# Designing a minibinder against Symmachiella HPr

The target is the phosphocarrier protein HPr from Symmachiella.

Target sequence: MSTPSACTREVTVNLENGLHMSPSAQLVQTAQAFGCDITIRKGDRTVDSKSMLDVLTLAAEKGTTLVLEANGDGAQEAIDALDQLFRTNFAAS

Starting binder: SSEEEFIDRFLSEGRSPEWLIRLLRVLREWAKEGKIIDEEDLKEIERLLKILEEADGNVPEEKIEEIVKAIKEILLKMFNQ

Folding the sequences together gives this model.
Amino acid sequence: MSTPSACTREVTVNLENGLHMSPSAQLVQTAQAFGCDITIRKGDRTVDSKSMLDVLTLAAEKGTTLVLEANGDGAQEAIDALDQLFRTNFAAS
Amino acid sequence: SSEEEFIDRFLSEGRSPEWLIRLLRVLREWAKEGKIIDEEDLKEIERLLKILEEADGNVPEEKIEEIVKAIKEILLKMFNQ
Repeated sequence: MSTPSACTREVTVNLENGLHMSPSAQLVQTAQAFGCDITIRKGDRTVDSKSMLDVLTLAAEKGTTLVLEANGDGAQEAIDALDQLFRTNFAAS
Repeated sequence: SSEEEFIDRFLSEGRSPEWLIRLLRVLREWAKEGKIIDEEDLKEIERLLKILEEADGNVPEEKIEEIVKAIKEILLKMFNQ
């Protein structure tokens, strides 16, 4: 079996109040649209991106670097979607 | 509203006293850091925690519904920050 295809991406929190309630909800809702496993790592802590409670426990402040990792079908698309949230600073469309 | 629908789905994921305690503790930490919860909501969070922690896991479903409703009100306020 070849090495599983894992997609990772570093993102940075640029929100003045960090990953507070609204951006955390956007992150979770976006991740929930994909069937693959998606995790977020802050230092030594890794959480399930599809769990609102877990994401809130990150308490990621402005300037925090997070590592997104996705495994399974659609992993690249999931990473791209989440990366876009961080790049647009969770701006509502 | 989509925010209210998200909150309803989120709160339906875990209805156990243990899950609610974990959630309330996270919200309390947000309040302590002064992020988006006023003093009245902090007092409500602490009241709800006391009820759940003192019940030692023996919380009637009717009481769970009341606590979930109270938490929903707090979460709606946090989304409007």

All structures and binding effects described here come from computation, and none has been measured experimentally.

## 1. E29R/F79W

E29R/F79W is predicted to stabilize the complex, and this mutant replaces the starting design as the reference. In binder helix 4, Trp79 covers the same target residues as Phe79 (Met21, Ser22 and Ala25), and its larger ring may fill the site better. In helix 2, Glu29 had no lasting contact, while Arg29 sits near the target's like-charged Lys42 and Arg45. The contacts therefore point toward tryptophan, though neither mutation is tested alone.

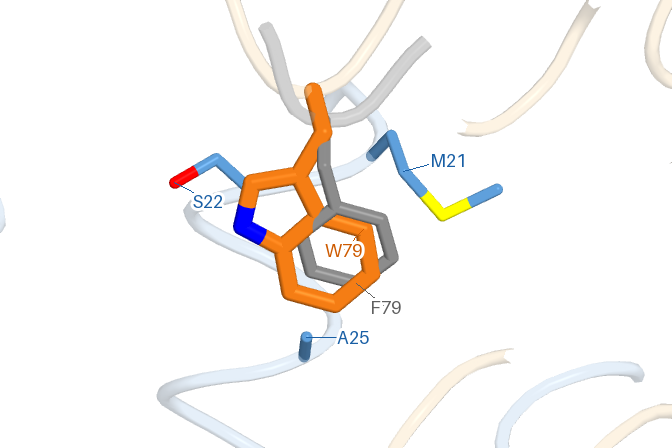
F79W beside target Met21, Ser22 and Ala25, with the old side chain gray, the new one orange and target residues blue. Here and below, any dashes link polar atoms that lie close in one sampled model; the text counts only contacts that most of the models share.

## 2. L23K/V26I

Predicted affinity decreases sharply with L23K/V26I. In the reference, these helix 2 positions meet a largely nonpolar surface: Leu23 rests on target Leu53, and Val26 on target Leu56 and Thr57. The mutant cannot be placed reliably on HPr, so its contacts are unknown. Burying lysine's charge against a leucine is a plausible cost.

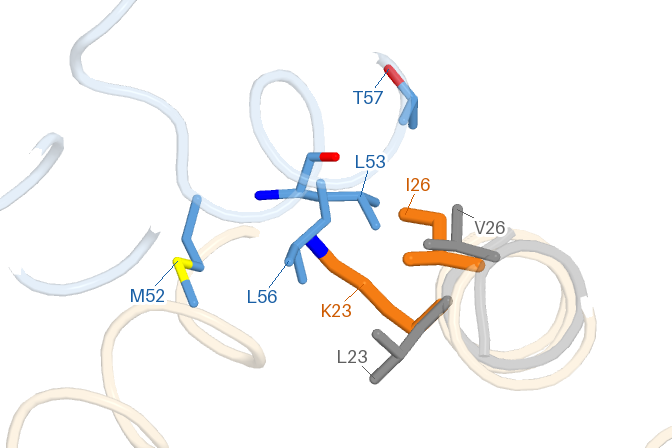
L23K/V26I laid onto the reference pose, with target Met52, Leu53, Leu56 and Thr57.

## 3. L23T/L75I

L23T/L75I is predicted to diminish binding. The shorter, more polar Thr23 only grazes target Leu53, whereas Ile75 in helix 4 keeps leucine's contact with target Met21. Binder Trp19 also leaves Leu53, and binder Arg22 loses its salt bridge to target Asp54. A new hydrogen bond from binder Trp30 to the backbone of target Leu56 apparently does not compensate.

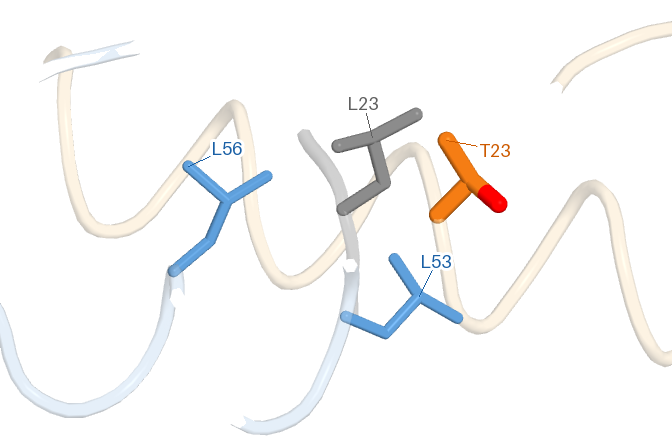
L23T with target Leu53 and Leu56.

## 4. F6L/R22Y

F6L/R22Y is predicted to destabilize the complex severely. Phe6, in binder helix 1, normally lies across target Ala25, Gln29 and Met52, and Arg22, in helix 2, touches target Leu53 while pairing with Asp54. No dependable binding mode emerges for the mutant. Either the smaller side chain at 6 or the missing charge at 22 could be responsible.

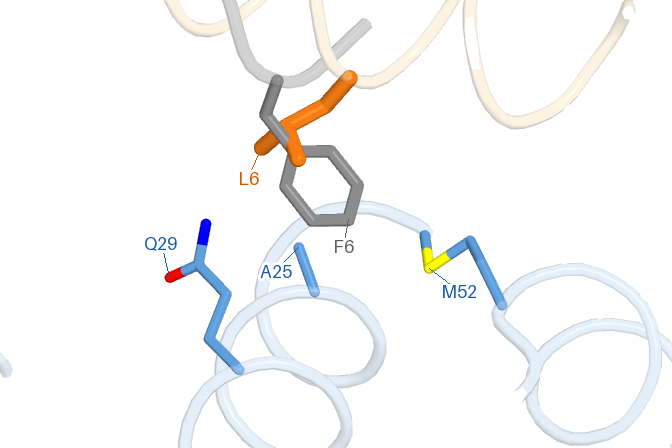
F6L with target Ala25, Gln29 and Met52.

## 5. W19E/W79Q

With W19E/W79Q, predicted affinity decreases steeply. Glu19 in helix 2 still reaches target Leu53, but offers a carboxylate in place of a broad ring. Gln79 retains only a faint contact with target Met21, giving up Ser22 and Ala25. Both mutations remove hydrophobic surface, which likely explains the loss.

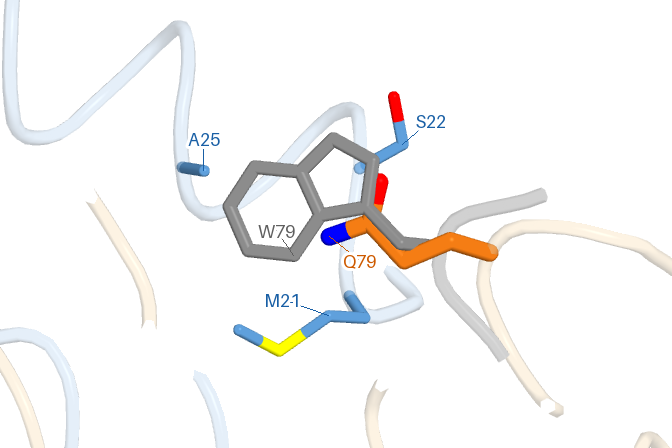
W79Q with target Met21, Ser22 and Ala25.

## 6. E39P/M78D

E39P/M78D is predicted to boost binding and becomes the reference. Position 39, in binder helix 3, has no persistent target contact as either residue. In helix 4, Met78 lay against target Met21, while Asp78 only brushes His20 and Met21. Binder Trp30 and Ile36 also lose contacts with target Leu19 and His20, respectively. These contacts do not explain the gain.

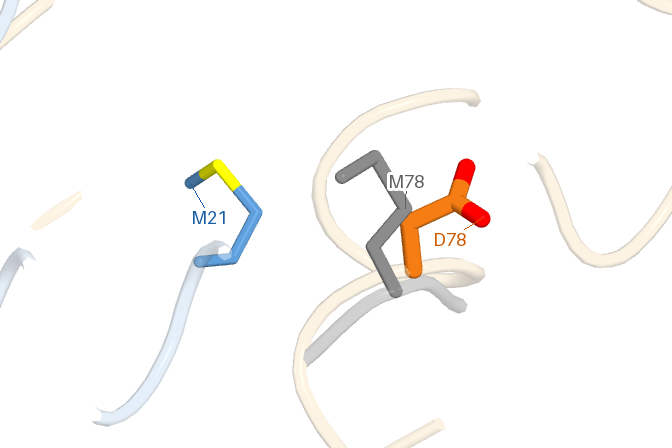
M78D with target Met21.

## 7. R22W/V26Y/R29L/W30M

This mutant, R22W/V26Y/R29L/W30M, is predicted to diminish binding greatly. All four mutations fall in helix 2. Trp22 loses the salt bridge to target Asp54 and hardly reaches Leu53, and Tyr26 keeps target Leu56 but not Thr57. Leu29 no longer touches target Ala59, while Met30 abandons tryptophan's contacts with target His20, Met21 and Leu56. Much of the helix's grip is gone, and no single mutation can be blamed.

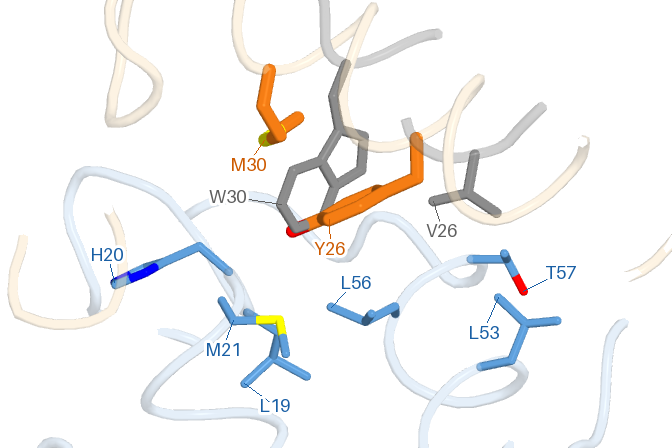
V26Y and W30M with target Leu19, His20, Met21, Leu53, Leu56 and Thr57.

## 8. F6Y/L23Y

For F6Y/L23Y, predicted affinity decreases substantially. Tyrosine adds a hydroxyl where Phe6 meets target Ala25, Gln29 and Met52, and adds both bulk and polarity where Leu23 meets target Leu53. The mutant's position on HPr is too uncertain to show whether either change is the cause.

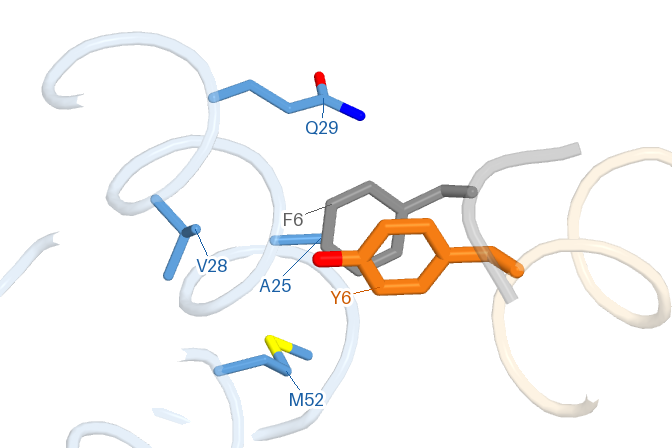
F6Y with target Ala25, Val28, Gln29 and Met52.

## 9. E33K/L75A

E33K/L75A is predicted to stabilize the complex and is carried forward as the reference. Glu33 in helix 2 faced the target's equally negative Glu61; Lys33 lies against it and forms a salt bridge. Ala75 keeps little of leucine's contact with target Met21. Elsewhere, binder Phe10 gains target Leu56, and the binder's loop residue Ile36 gains target Asn17 and His20. Turning repulsion into attraction is the likeliest benefit, although it is not isolated.

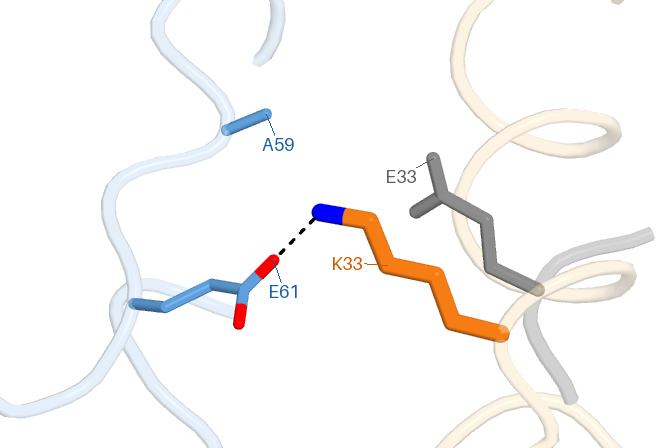
E33K with target Ala59 and Glu61.

## 10. F10M/K35E

F10M/K35E is predicted to destabilize the complex markedly. Phe10 in helix 1 spans target Met52, Leu53 and Leu56, but the slimmer Met10 reaches only Met52. In the binder's loop, Glu35 loses lysine's light touch on target Asn17. Binder Arg29 gains a salt bridge with target Glu61, yet the reduced hydrophobic coverage probably matters more.

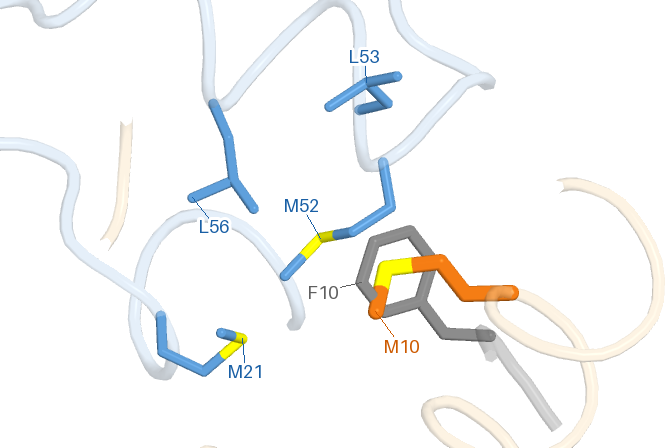
F10M with target Met21, Met52, Leu53 and Leu56.

## 11. I7Q/R22M

A large decrease in predicted affinity follows I7Q/R22M. Gln7 in helix 1 loses isoleucine's marginal contact with target Met21. Met22 still rests on target Leu53 but cannot pair with Asp54, and binder Ile36 slips off target Asn17 and His20. Nonpolar contact alone may be insufficient at 22, though a polar residue at 7 could also disturb the binder's own packing.

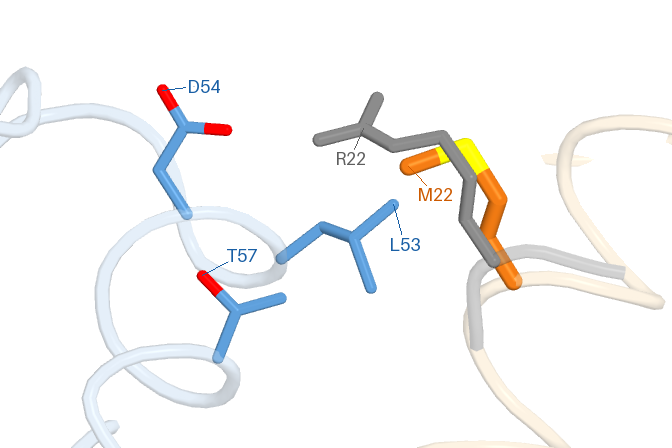
R22M with target Leu53, Asp54 and Thr57.

## 12. W19Y/D78N

W19Y/D78N is predicted to diminish binding. Tyr19 stays on target Leu53 with a smaller ring. In the current reference, Asp78 hydrogen-bonds to target His20 and lies against His20 and Met21, whereas the neutral Asn78 only skims Met21. Despite a new backbone hydrogen bond between binder Trp79 and target Ser22, the result suggests that the carboxylate, the larger ring or both are useful.

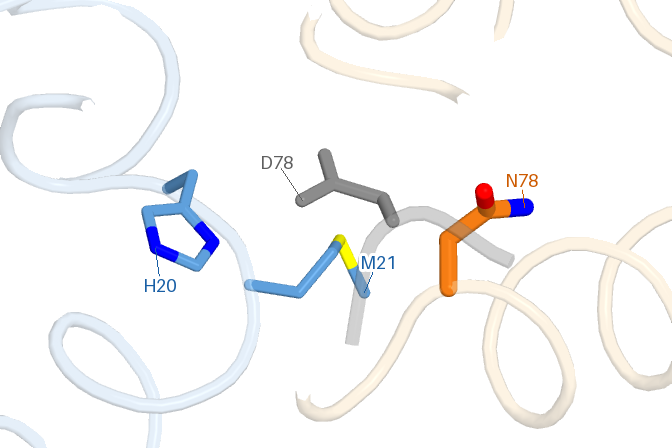
D78N with target His20 and Met21.

## 13. F6Y/L23Y/V26L/K33E

Predicted affinity decreases with F6Y/L23Y/V26L/K33E. Tyr6 keeps phenylalanine's contacts, and Tyr23 reaches target Met21 as well as Leu53. Leu26 loses target Thr57, and Glu33 trades the salt bridge with target Glu61 for a likely repulsion. Both tyrosines are accommodated here, so the larger drop in mutant 8 cannot mean that they never fit.

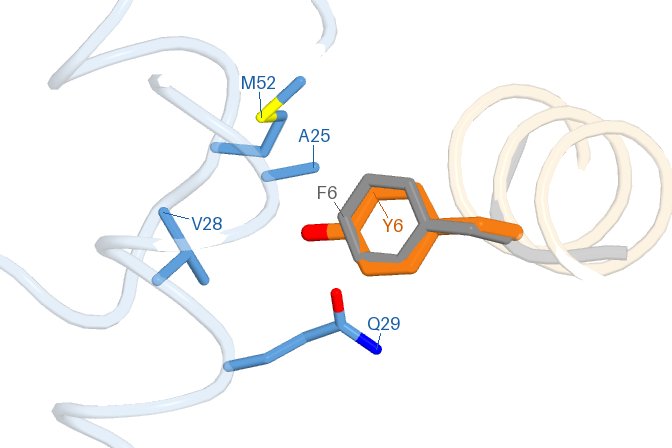
F6Y with target Ala25, Val28, Gln29 and Met52.

## 14. L27F/K32R/I64K/V68K

L27F/K32R/I64K/V68K is predicted to boost binding, making it the new reference. Leu27 in helix 2 had no stable target contact, but the larger Phe27 reaches target Met21, whose flexible thioether side chain suits an aromatic partner. Positions 32 (helix 2), 64 and 68 (helix 4) make no regular contact with HPr before or after. Phe27 is the visible change at the interface, but the others may contribute indirectly.

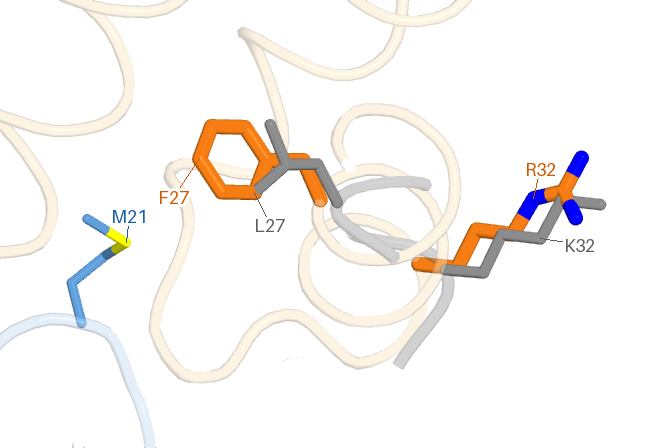
L27F and K32R with target Met21.

## 15. I7T/W19E

I7T/W19E is predicted to destabilize the complex strongly. Thr7, like isoleucine, makes only slight contact with target Met21. Glu19 remains on target Leu53, and binder Phe10 loses target Leu56. As in mutant 5, W19E accompanies a large drop, suggesting that an acid is a poor cover for this leucine, perhaps also because target Asp54 is next door.

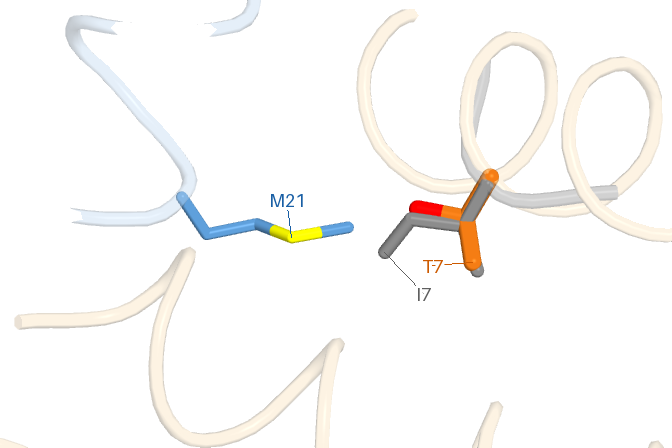
I7T with target Met21.

## 16. R22L/L23M/R29K/K35R

The mutations R22L/L23M/R29K/K35R are predicted to diminish binding. Leu22 keeps target Leu53 and Lys29 keeps target Ala59, but the salt bridges that the arginines made to target Asp54 and Glu61 disappear. Met23 adds target Leu56, and Arg35 hydrogen-bonds to the backbone of target Asn17. The lost ion pairs seem to outweigh these additions.

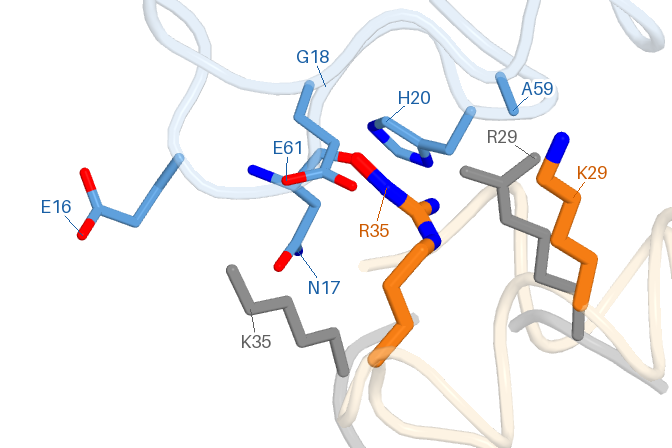
R29K and K35R with target Glu16, Asn17, Gly18, His20, Ala59 and Glu61.

## The best design

Mutant 14 is the best overall, combining the mutations of mutants 1, 6, 9 and 14. Its interface is modelled with confidence, and its predicted affinity is far higher than that of the starting design.

Final binder: SSEEEFIDRFLSEGRSPEWLIRLLRVFRRWARKGKIIDPEDLKEIERLLKILEEADGNVPEEKKEEIKKAIKEIALKDWNQ

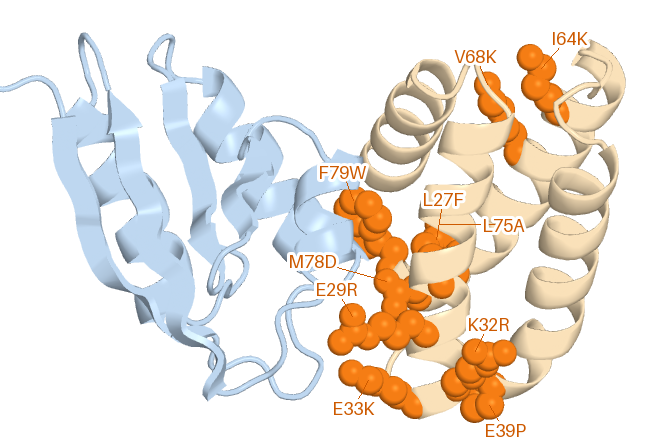
The final complex, with the target pale blue, the binder pale orange and side chains that differ from the start as orange spheres.

## What HPr wants from a binder

The predictions favor broad hydrophobic coverage of two target patches. Around target Met52, Leu53 and Leu56, the binder uses aromatic Phe6, Phe10, Trp19 and Trp30 alongside aliphatic Leu23 and Val26. Around target Met21, Ser22 and Ala25, it uses Trp79, with Phe27 adding a second ring against Met21. Alanine suffices at binder position 75.

At the edges, the models favor complementary polar groups on the binder: Arg22 for target Asp54, Arg29 and Lys33 for target Glu61, and Asp78 for target His20. Binder Ile36 adds contact with the target loop at Asn17 and His20.

The predictions argue against charged or small polar residues at binder positions 19, 23 and 79, against giving up the rings at 6, 10 and 30, and against an acid at 33. Every mutant that replaces Arg22 is also predicted to bind less well. Since mutations are always tested in groups, these preferences remain inferences about individual positions.